Side-chain changes in a minibinder against a Sulfolobaceae clan AA aspartic protease

The binder covered a patch of strands and loops on a clan AA aspartic protease from Sulfolobaceae. This surface combined hydrophobic side chains with a proline- and tyrosine-bearing loop, an aspartate and two lysines.

Target sequence: MGMVFDCFRINDKPTLPVTVIDPYNGDFMEVRALIDTGFSGYLLIPPSVYNKVNSLELENPRVYATLNGIVKTRVAKAIIKIGKIKLDTLIESPILGREISLLGRELQKILHIEFKKGKEVCIEDP

Starting binder, 73 residues: ENFRDGIVKVAIEVDGEPYSVAADFSDVPDGDPEEVEVEFYFKGRIDTVEAKDFEDFERKAREVVREILRELQ

A model of the two together, with the target as the first chain:
């Protein structure tokens, strides 16, 4: 068992290219997700992306308190790929649409994320 | 060239009926490998085949898809 280690160059914001795979219908979408320690969930993606990869949607939404009030998300099981790392995890999308993609703390707990010299973000699977 | 690049939606025909799978060719090594493992997704299943090239992948994946469909009948 080896750890997978990938590094990505960043500019202004610590974003990662993420591919979201719907393992039921075989569709997939790509997003750039901001690593956001302020978001406690999994992978947040826009409704336009979520609607293409949501075959394994769960019954119960997730709920978050934000500075602008309560946000509910639709949640689905999916495979996400970041570099060579694949995770069987959850994806989320706000019911009241937002056009942002966030990589939340639930995924940050799984990934070992290092910020190197302010120019790169490196990740590895624990 | 012997395979595809990245994640690809591959058309699979079984007994005259069309299906598709998501197949991940992202980790195929450069050069001329003898066989590589290719992961693909169909009906919530995660399966892997060892393939020499894209046509070999299609053949092997078709048989896996056929078996999955039989199990779901």
């Amino acid at each position: 068992m080896g750890m997978v280690f990938d590094c990505f160059r960043i500019n202004d914001k610590p974003t990662l290219p993420v591919t979201v795979i719907d393992p039921y219908n075989g569709d997939f979408m790509e997003v750039r997700a901001l690593i956001d320690t302020g978001f406690s969930g999994y992978l947040l993606i826009p409704p336009s992306v979520y609607n293409k990869v949501n075959s394994l949607e769960l019954e119960n939404p997730r709920v978050y308190a934000t500075l602008n009030g309560i946000v509910k998300t639709r949640v689905a099981k999916a495979i996400i790929k970041i570099g060579k790392i694949k995770l069987d995890t959850l994806i989320e999308s706000p019911i009241l649409g937002r056009e942002i993609s966030l990589l939340g703390r639930e995924l940050q707990k799984i990934l070992h994320i290092e910020f190197k010299k302010g120019k790169e973000v490196c990740i590895e699977d624990p | 060239e012997n395979f595809r690049d990245g994640i690809v939606k591959v058309a699979i025909e079984v007994d005259g009926e069309p299906y598709s799978v998501a197949a991940d060719f992202s980790d195929v090594p450069d050069g001329d490998p003898e066989e590589v493992e290719v992961e693909f997704y169909f009906k919530g299943r995660i399966d892997t085949v060892e393939a020499k090239d894209f046509e070999d992948f299609e053949r092997k994946a078709r048989e896996v898809v056929r078996e999955i469909l039989r199990e779901l009948q």

All structures and binding outcomes came from computational prediction of each variant's interface, and none was measured.

At the start, binder Ile7 lay against target Thr19, Ile21 and Phe28, binder Ala22 against target Gly26, and binder Tyr41 against target Ile21, Pro23 and Ile79. Salt bridges joined binder Lys9 to target Asp27, and binder Asp24, Asp27 and Glu39 to one or both of target Lys81 and Lys86. Binder Lys43 and Gly44 made backbone hydrogen bonds with target Tyr24 and Pro23, respectively. This design was the first running best, and changes were carried forward only where stated.

According to the prediction, the D5N variant bound the target about as well as the running best. This binder loop position had no stable contact with the target as aspartate or asparagine, so its charge appeared to matter little.

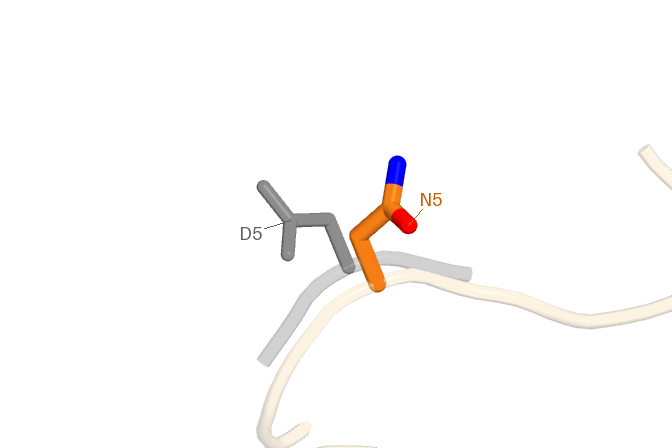
D5N, with the old side chain gray and the new one orange; target residues, blue in close-ups, were too distant to be drawn here. These views use one predicted model apiece and draw its polar contacts as dashes; the text counts only contacts that most of the models share.

Predicted binding, given S20E+D24S+F42R, dropped sharply. Binder Ser20 and Phe42 had only grazed the target, whereas Asp24, on the second strand, had paired with target Lys81 and Lys86. Losing that charge was a plausible cause, but the variant could not be placed reliably and the three changes were not separated.

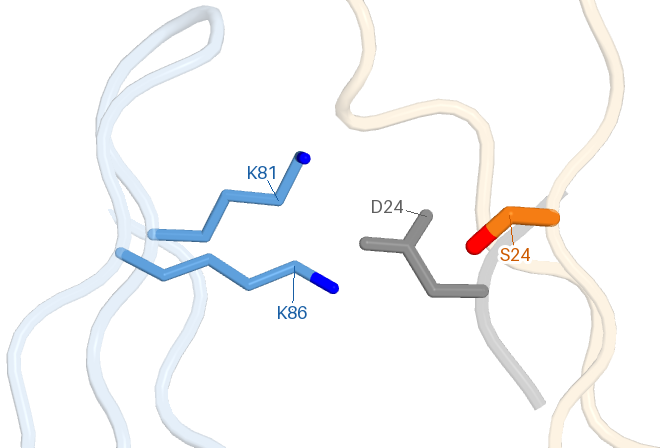
D24S with target Lys81 and Lys86, the variant laid onto the earlier design's pose.

With K9L, the modelled affinity for the target fell. Lys9, on the binder's first strand, had formed a salt bridge with target Asp27, which leucine cannot make. No dependable binding arrangement emerged, suggesting that the charge pair helped to position the binder.

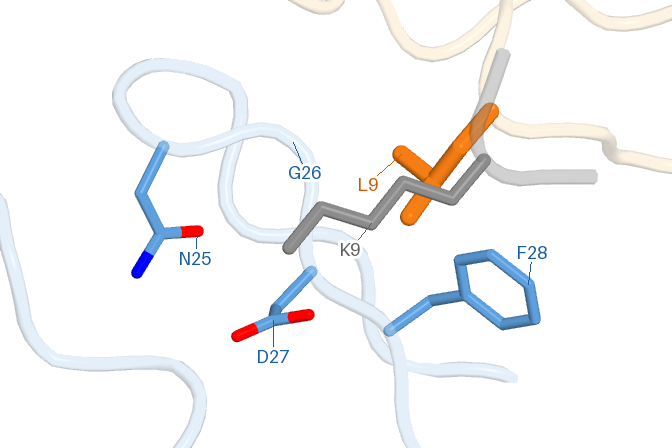
K9L with target Asn25, Gly26, Asp27 and Phe28.

Y41W was expected to improve binding greatly, and it entered the running best. On the binder's third strand, tryptophan kept the contacts with target Ile21, Pro23 and Ile79, and lay against target Lys86 where tyrosine had made a hydrogen bond. The larger ring probably covered this hydrophobic patch and the lysine's aliphatic stem more fully. Elsewhere, binder Ile7 traded target Thr19 for Lys81, binder Lys9 reached target Gly26, and binder Asp27 lost its salt bridge to target Lys81.

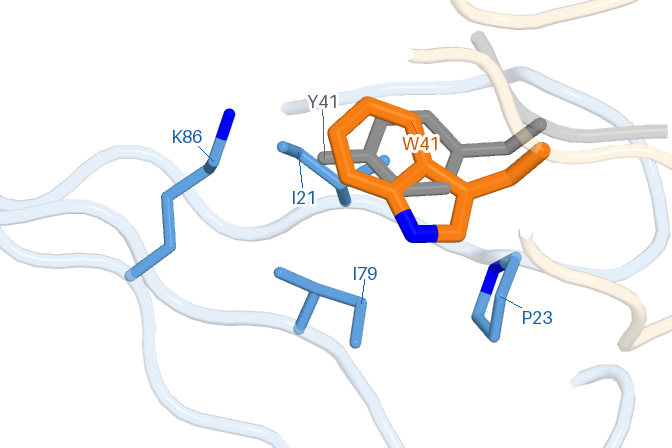
Y41W with target Ile21, Pro23, Ile79 and Lys86.

With I7L, the binder was predicted to hold the target about as firmly. Leucine at this first-strand position still met target Ile21 and Phe28 but no longer Lys81, which implied that the lysine contact added little.

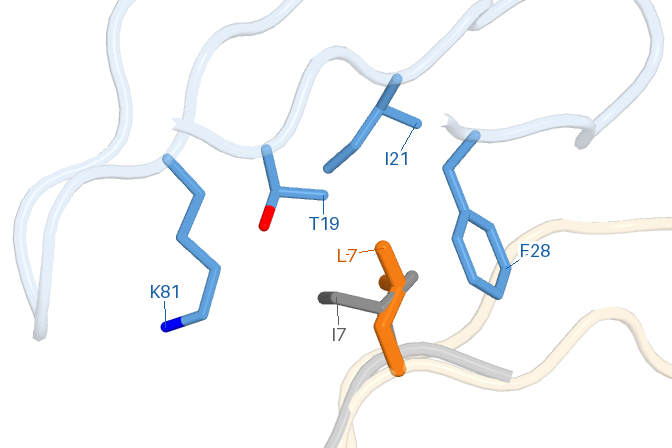
I7L with target Thr19, Ile21, Phe28 and Lys81.

The computed binding call for A22R was a large loss. Ala22, on the binder's second strand, had sat directly against target Gly26, and the variant had no reliable placement. So close an approach to the target backbone probably left no room for arginine.

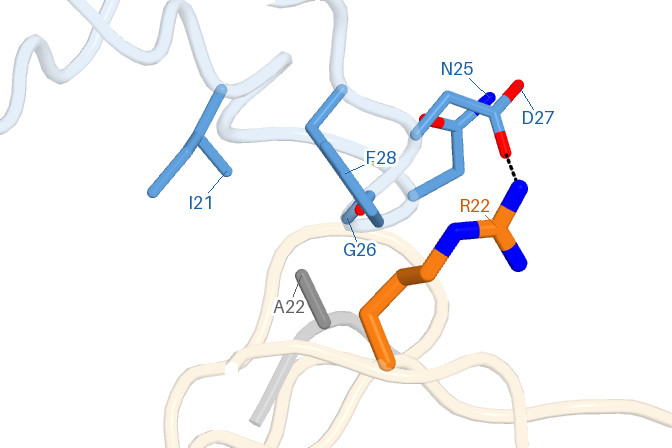
A22R with target Ile21, Asn25, Gly26, Asp27 and Phe28.

The prediction had the E37P variant binding much like the running best. Neither residue at this third-strand position engaged the target steadily. Binder Ser26 gained a hydrogen bond to target Lys81, while binder Lys43 lost a backbone hydrogen bond with target Pro23.

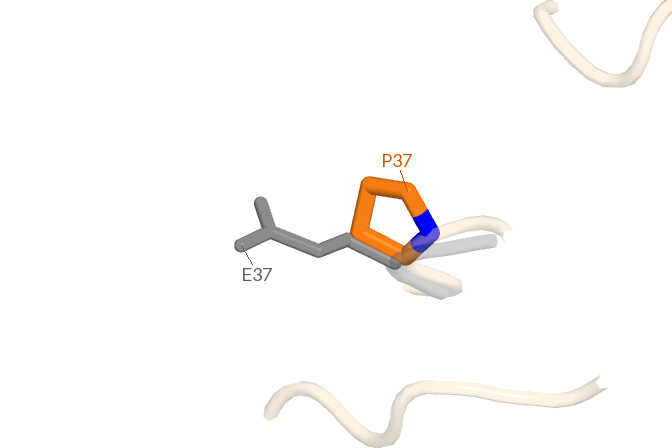
E37P, with no target residue close enough to be drawn.

Given R45I, modelled binding dropped. Arginine and isoleucine at this position on the binder's fourth strand both merely brushed target Pro23, so the contacts did not explain the loss.

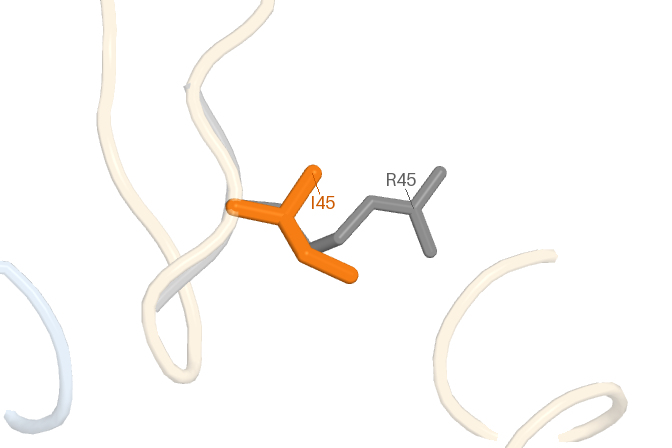
R45I, with no target residue near enough to be shown.

With K43G, the predicted affinity stayed about where it was. The binder loop lost its side-chain packing against target Tyr24 but kept its backbone hydrogen bonds with target Pro23 and Tyr24. It therefore seemed to grip mainly through its backbone.

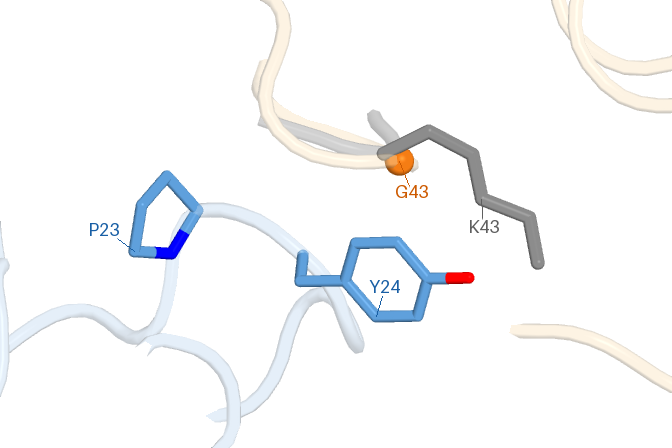
K43G with target Pro23 and Tyr24.

I7V+E39H+K43Q was expected to weaken binding. Binder Val7 kept the partners of isoleucine, and Gln43 preserved the loop contacts while adding a hydrogen bond to target Tyr24. On the binder's third strand, however, His39 gave up the salt bridge to target Lys86 and scarcely reached it. That was the likeliest cost, although the step did not isolate it.

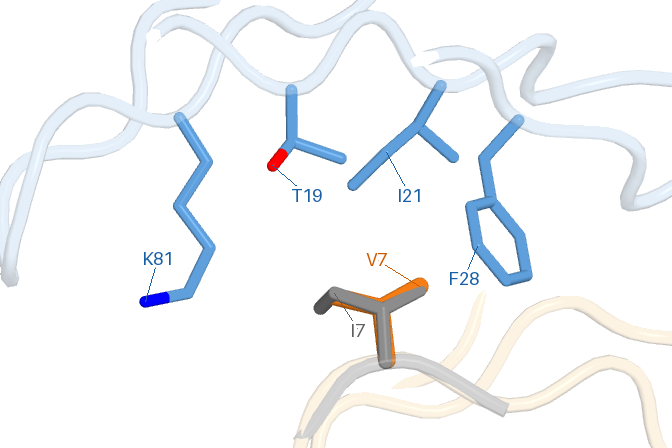
I7V with target Thr19, Ile21, Phe28 and Lys81.

With S20P, the modelled binder held the target more firmly, and the change was carried forward. Serine on the binder's second strand had lightly touched target Asn25, and proline grazed both Tyr24 and Asn25. Such faint contacts explained little, though proline may have steadied the backbone beside the target loop.

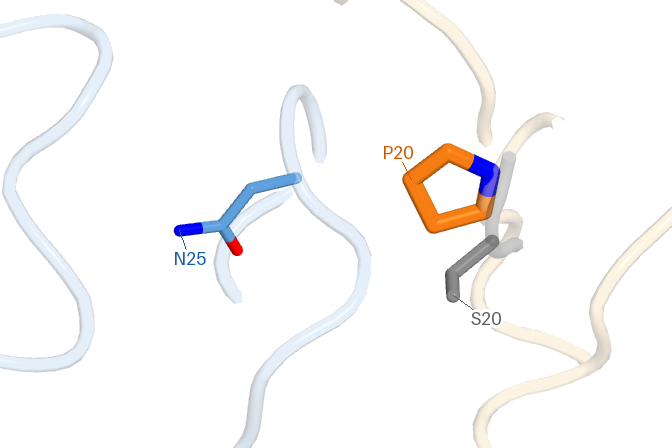
S20P with target Asn25.

For A22V+E39K+R45P, the computed call was a large loss, and the complex could not be modelled with confidence. Valine added bulk where binder Ala22 had met target Gly26, lysine reversed the charge that had paired with target Lys86, and proline could have disturbed the binder's fourth strand. Any of these might have contributed.

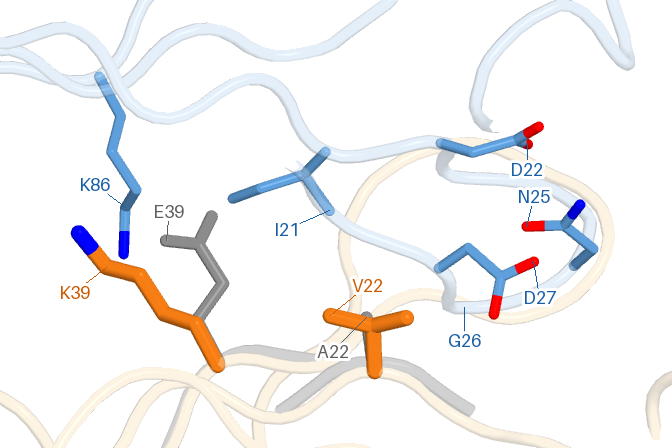
A22V+E39K laid onto the earlier design's pose, with target Ile21, Asp22, Asn25, Gly26, Asp27 and Lys86.

According to the prediction, the F3Y+P20A+S26E variant bound worse than the running best. Binder position 3 remained without a stable contact, and Ala20 brushed only target Asn25. In a binder loop, Glu26 replaced serine's hydrogen bond to target Lys81 with a salt bridge, while binder Lys43 lost a hydrogen bond to target Tyr24. Removal of the previously favorable proline could have explained the result, but was not tested alone.

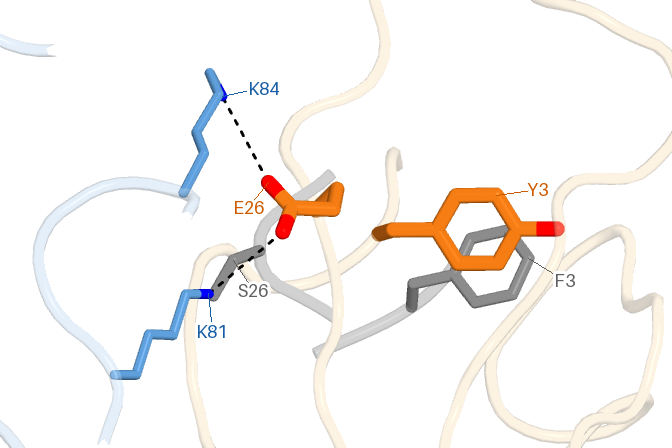
F3Y+S26E with target Lys81 and Lys84.

Computed binding, given D24N+S26F+E39D, dropped steeply, leaving no trustworthy placement. Binder Asn24 lacked the charge that had bridged target Lys81 and Lys86, and the Phe26 side chain could not hydrogen bond to target Lys81. Binder Asp39 kept its charge on a shorter side chain. Weaker pairing with the lysines was a reasonable inference, without singling out one change.

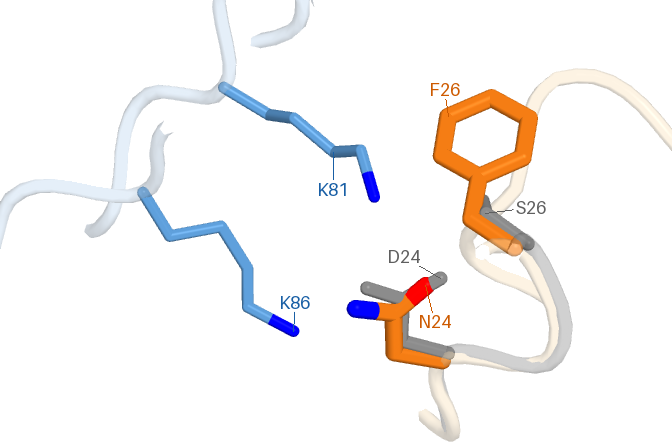
D24N+S26F laid onto the earlier design's pose, with target Lys81 and Lys86.

With E1S+E39D+F42I, the predicted affinity rose, and all three changes joined the running best. Binder Asp39 retained the salt bridge to target Lys86 and now also packed against it, which argued against E39D alone causing the preceding loss. Binder position 1 still had no steady contact, and position 42 still only skimmed target Pro23. Binder Lys9 gained a hydrogen bond to the backbone of target Asn25 and binder Asp24 settled against target Lys81, while binder Lys43 lost its backbone bond with target Tyr24. The shorter acid may have fitted better, but the gain belonged to the combination.

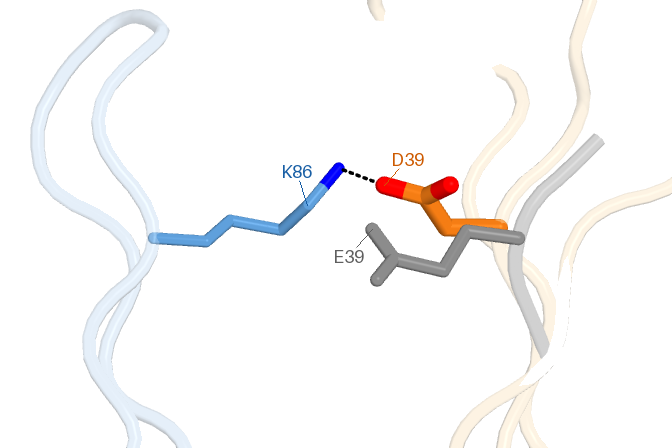
E39D with target Lys86.

S26F+D27T+K43R was expected to weaken binding. Binder Ser26 and Asp27 had held target Lys81 through a hydrogen bond and a salt bridge, and both links disappeared, with Phe26 only glancing off target Lys86. Binder Arg43 stayed against target Tyr24 and added a backbone bond with target Pro23. The lost polar contacts seemed the more probable cause.

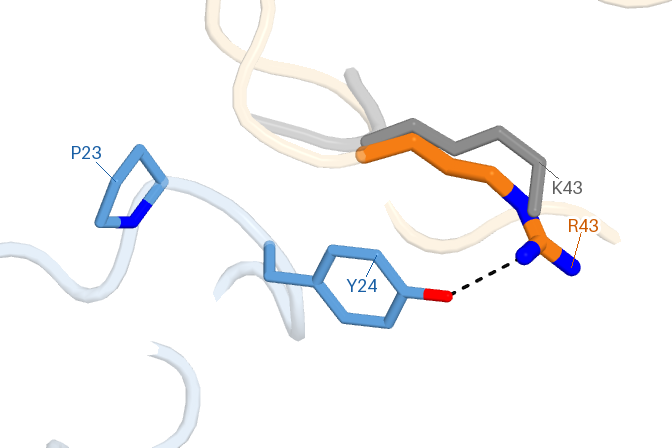
K43R with target Pro23 and Tyr24.

With D5N+E37P+E63P, the binder was predicted to hold the target more firmly, and the changes were kept. None of these positions, in a loop, the third strand and the helix respectively, contacted the target steadily before or after. Binder Ile7 moved from target Thr19 to Lys81 and binder Lys43 regained its backbone bond with target Tyr24, while binder Lys9 and Asp27 lost their links to target Asn25 and Lys81, respectively. These shifts offered no clear explanation. D5N and E37P had each been neutral in earlier designs, but E63P was never tried alone and could not be given the credit.

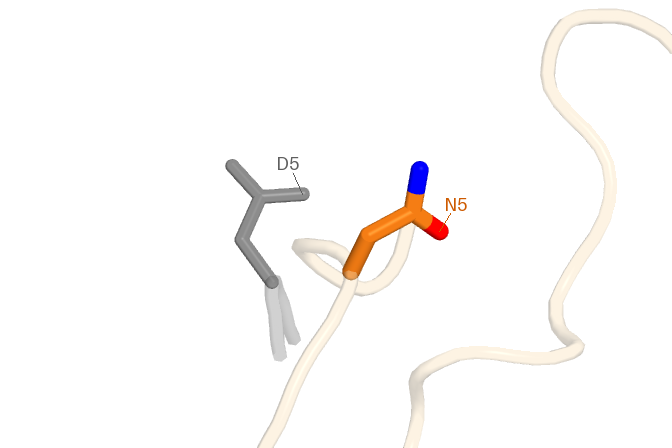
D5N, with no target residue close enough to be drawn.

The best design overall carried E1S+D5N+S20P+E37P+E39D+Y41W+F42I+E63P. It was predicted to bind far better than the starting design, through a confidently modelled interface.

Final binder: SNFRNGIVKVAIEVDGEPYPVAADFSDVPDGDPEEVPVDFWIKGRIDTVEAKDFEDFERKARPVVREILRELQ

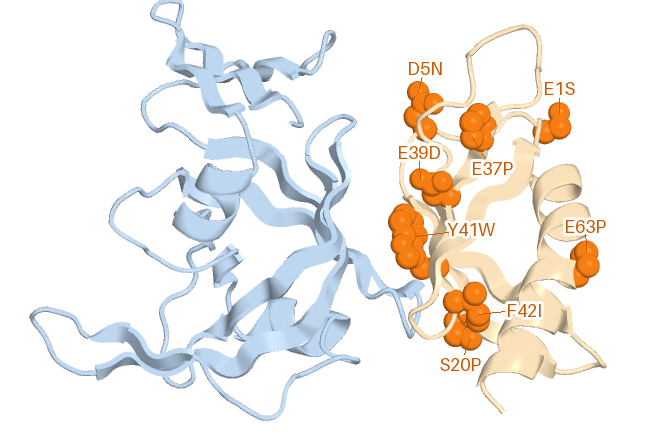
The final complex, with the target pale blue, the binder pale orange and the side chains that differ from the start as orange spheres.

Taken together, the predictions favored a hydrophobic center flanked by complementary charges. The center comprised tryptophan at binder position 41 over target Ile21, Pro23, Ile79 and Lys86, isoleucine or leucine at binder position 7 against target Ile21 and Phe28, and a small residue at binder position 22 facing target Gly26. Around it, the favored designs kept binder Lys9 opposite target Asp27, and offered target Lys81 and Lys86 acids at binder positions 24 and 39 and serine at 26, although the evidence for those three came from combined changes. Beside the target's Pro23 to Asn25 loop, the predictions favored binder Pro20 and retained backbone hydrogen bonds from binder positions 43 and 44, with the side chain at 43 dispensable. They disfavored bulk at position 22, leucine at 9, isoleucine at 45, and combinations that stripped the two target lysines of their acidic or hydrogen-bonding partners.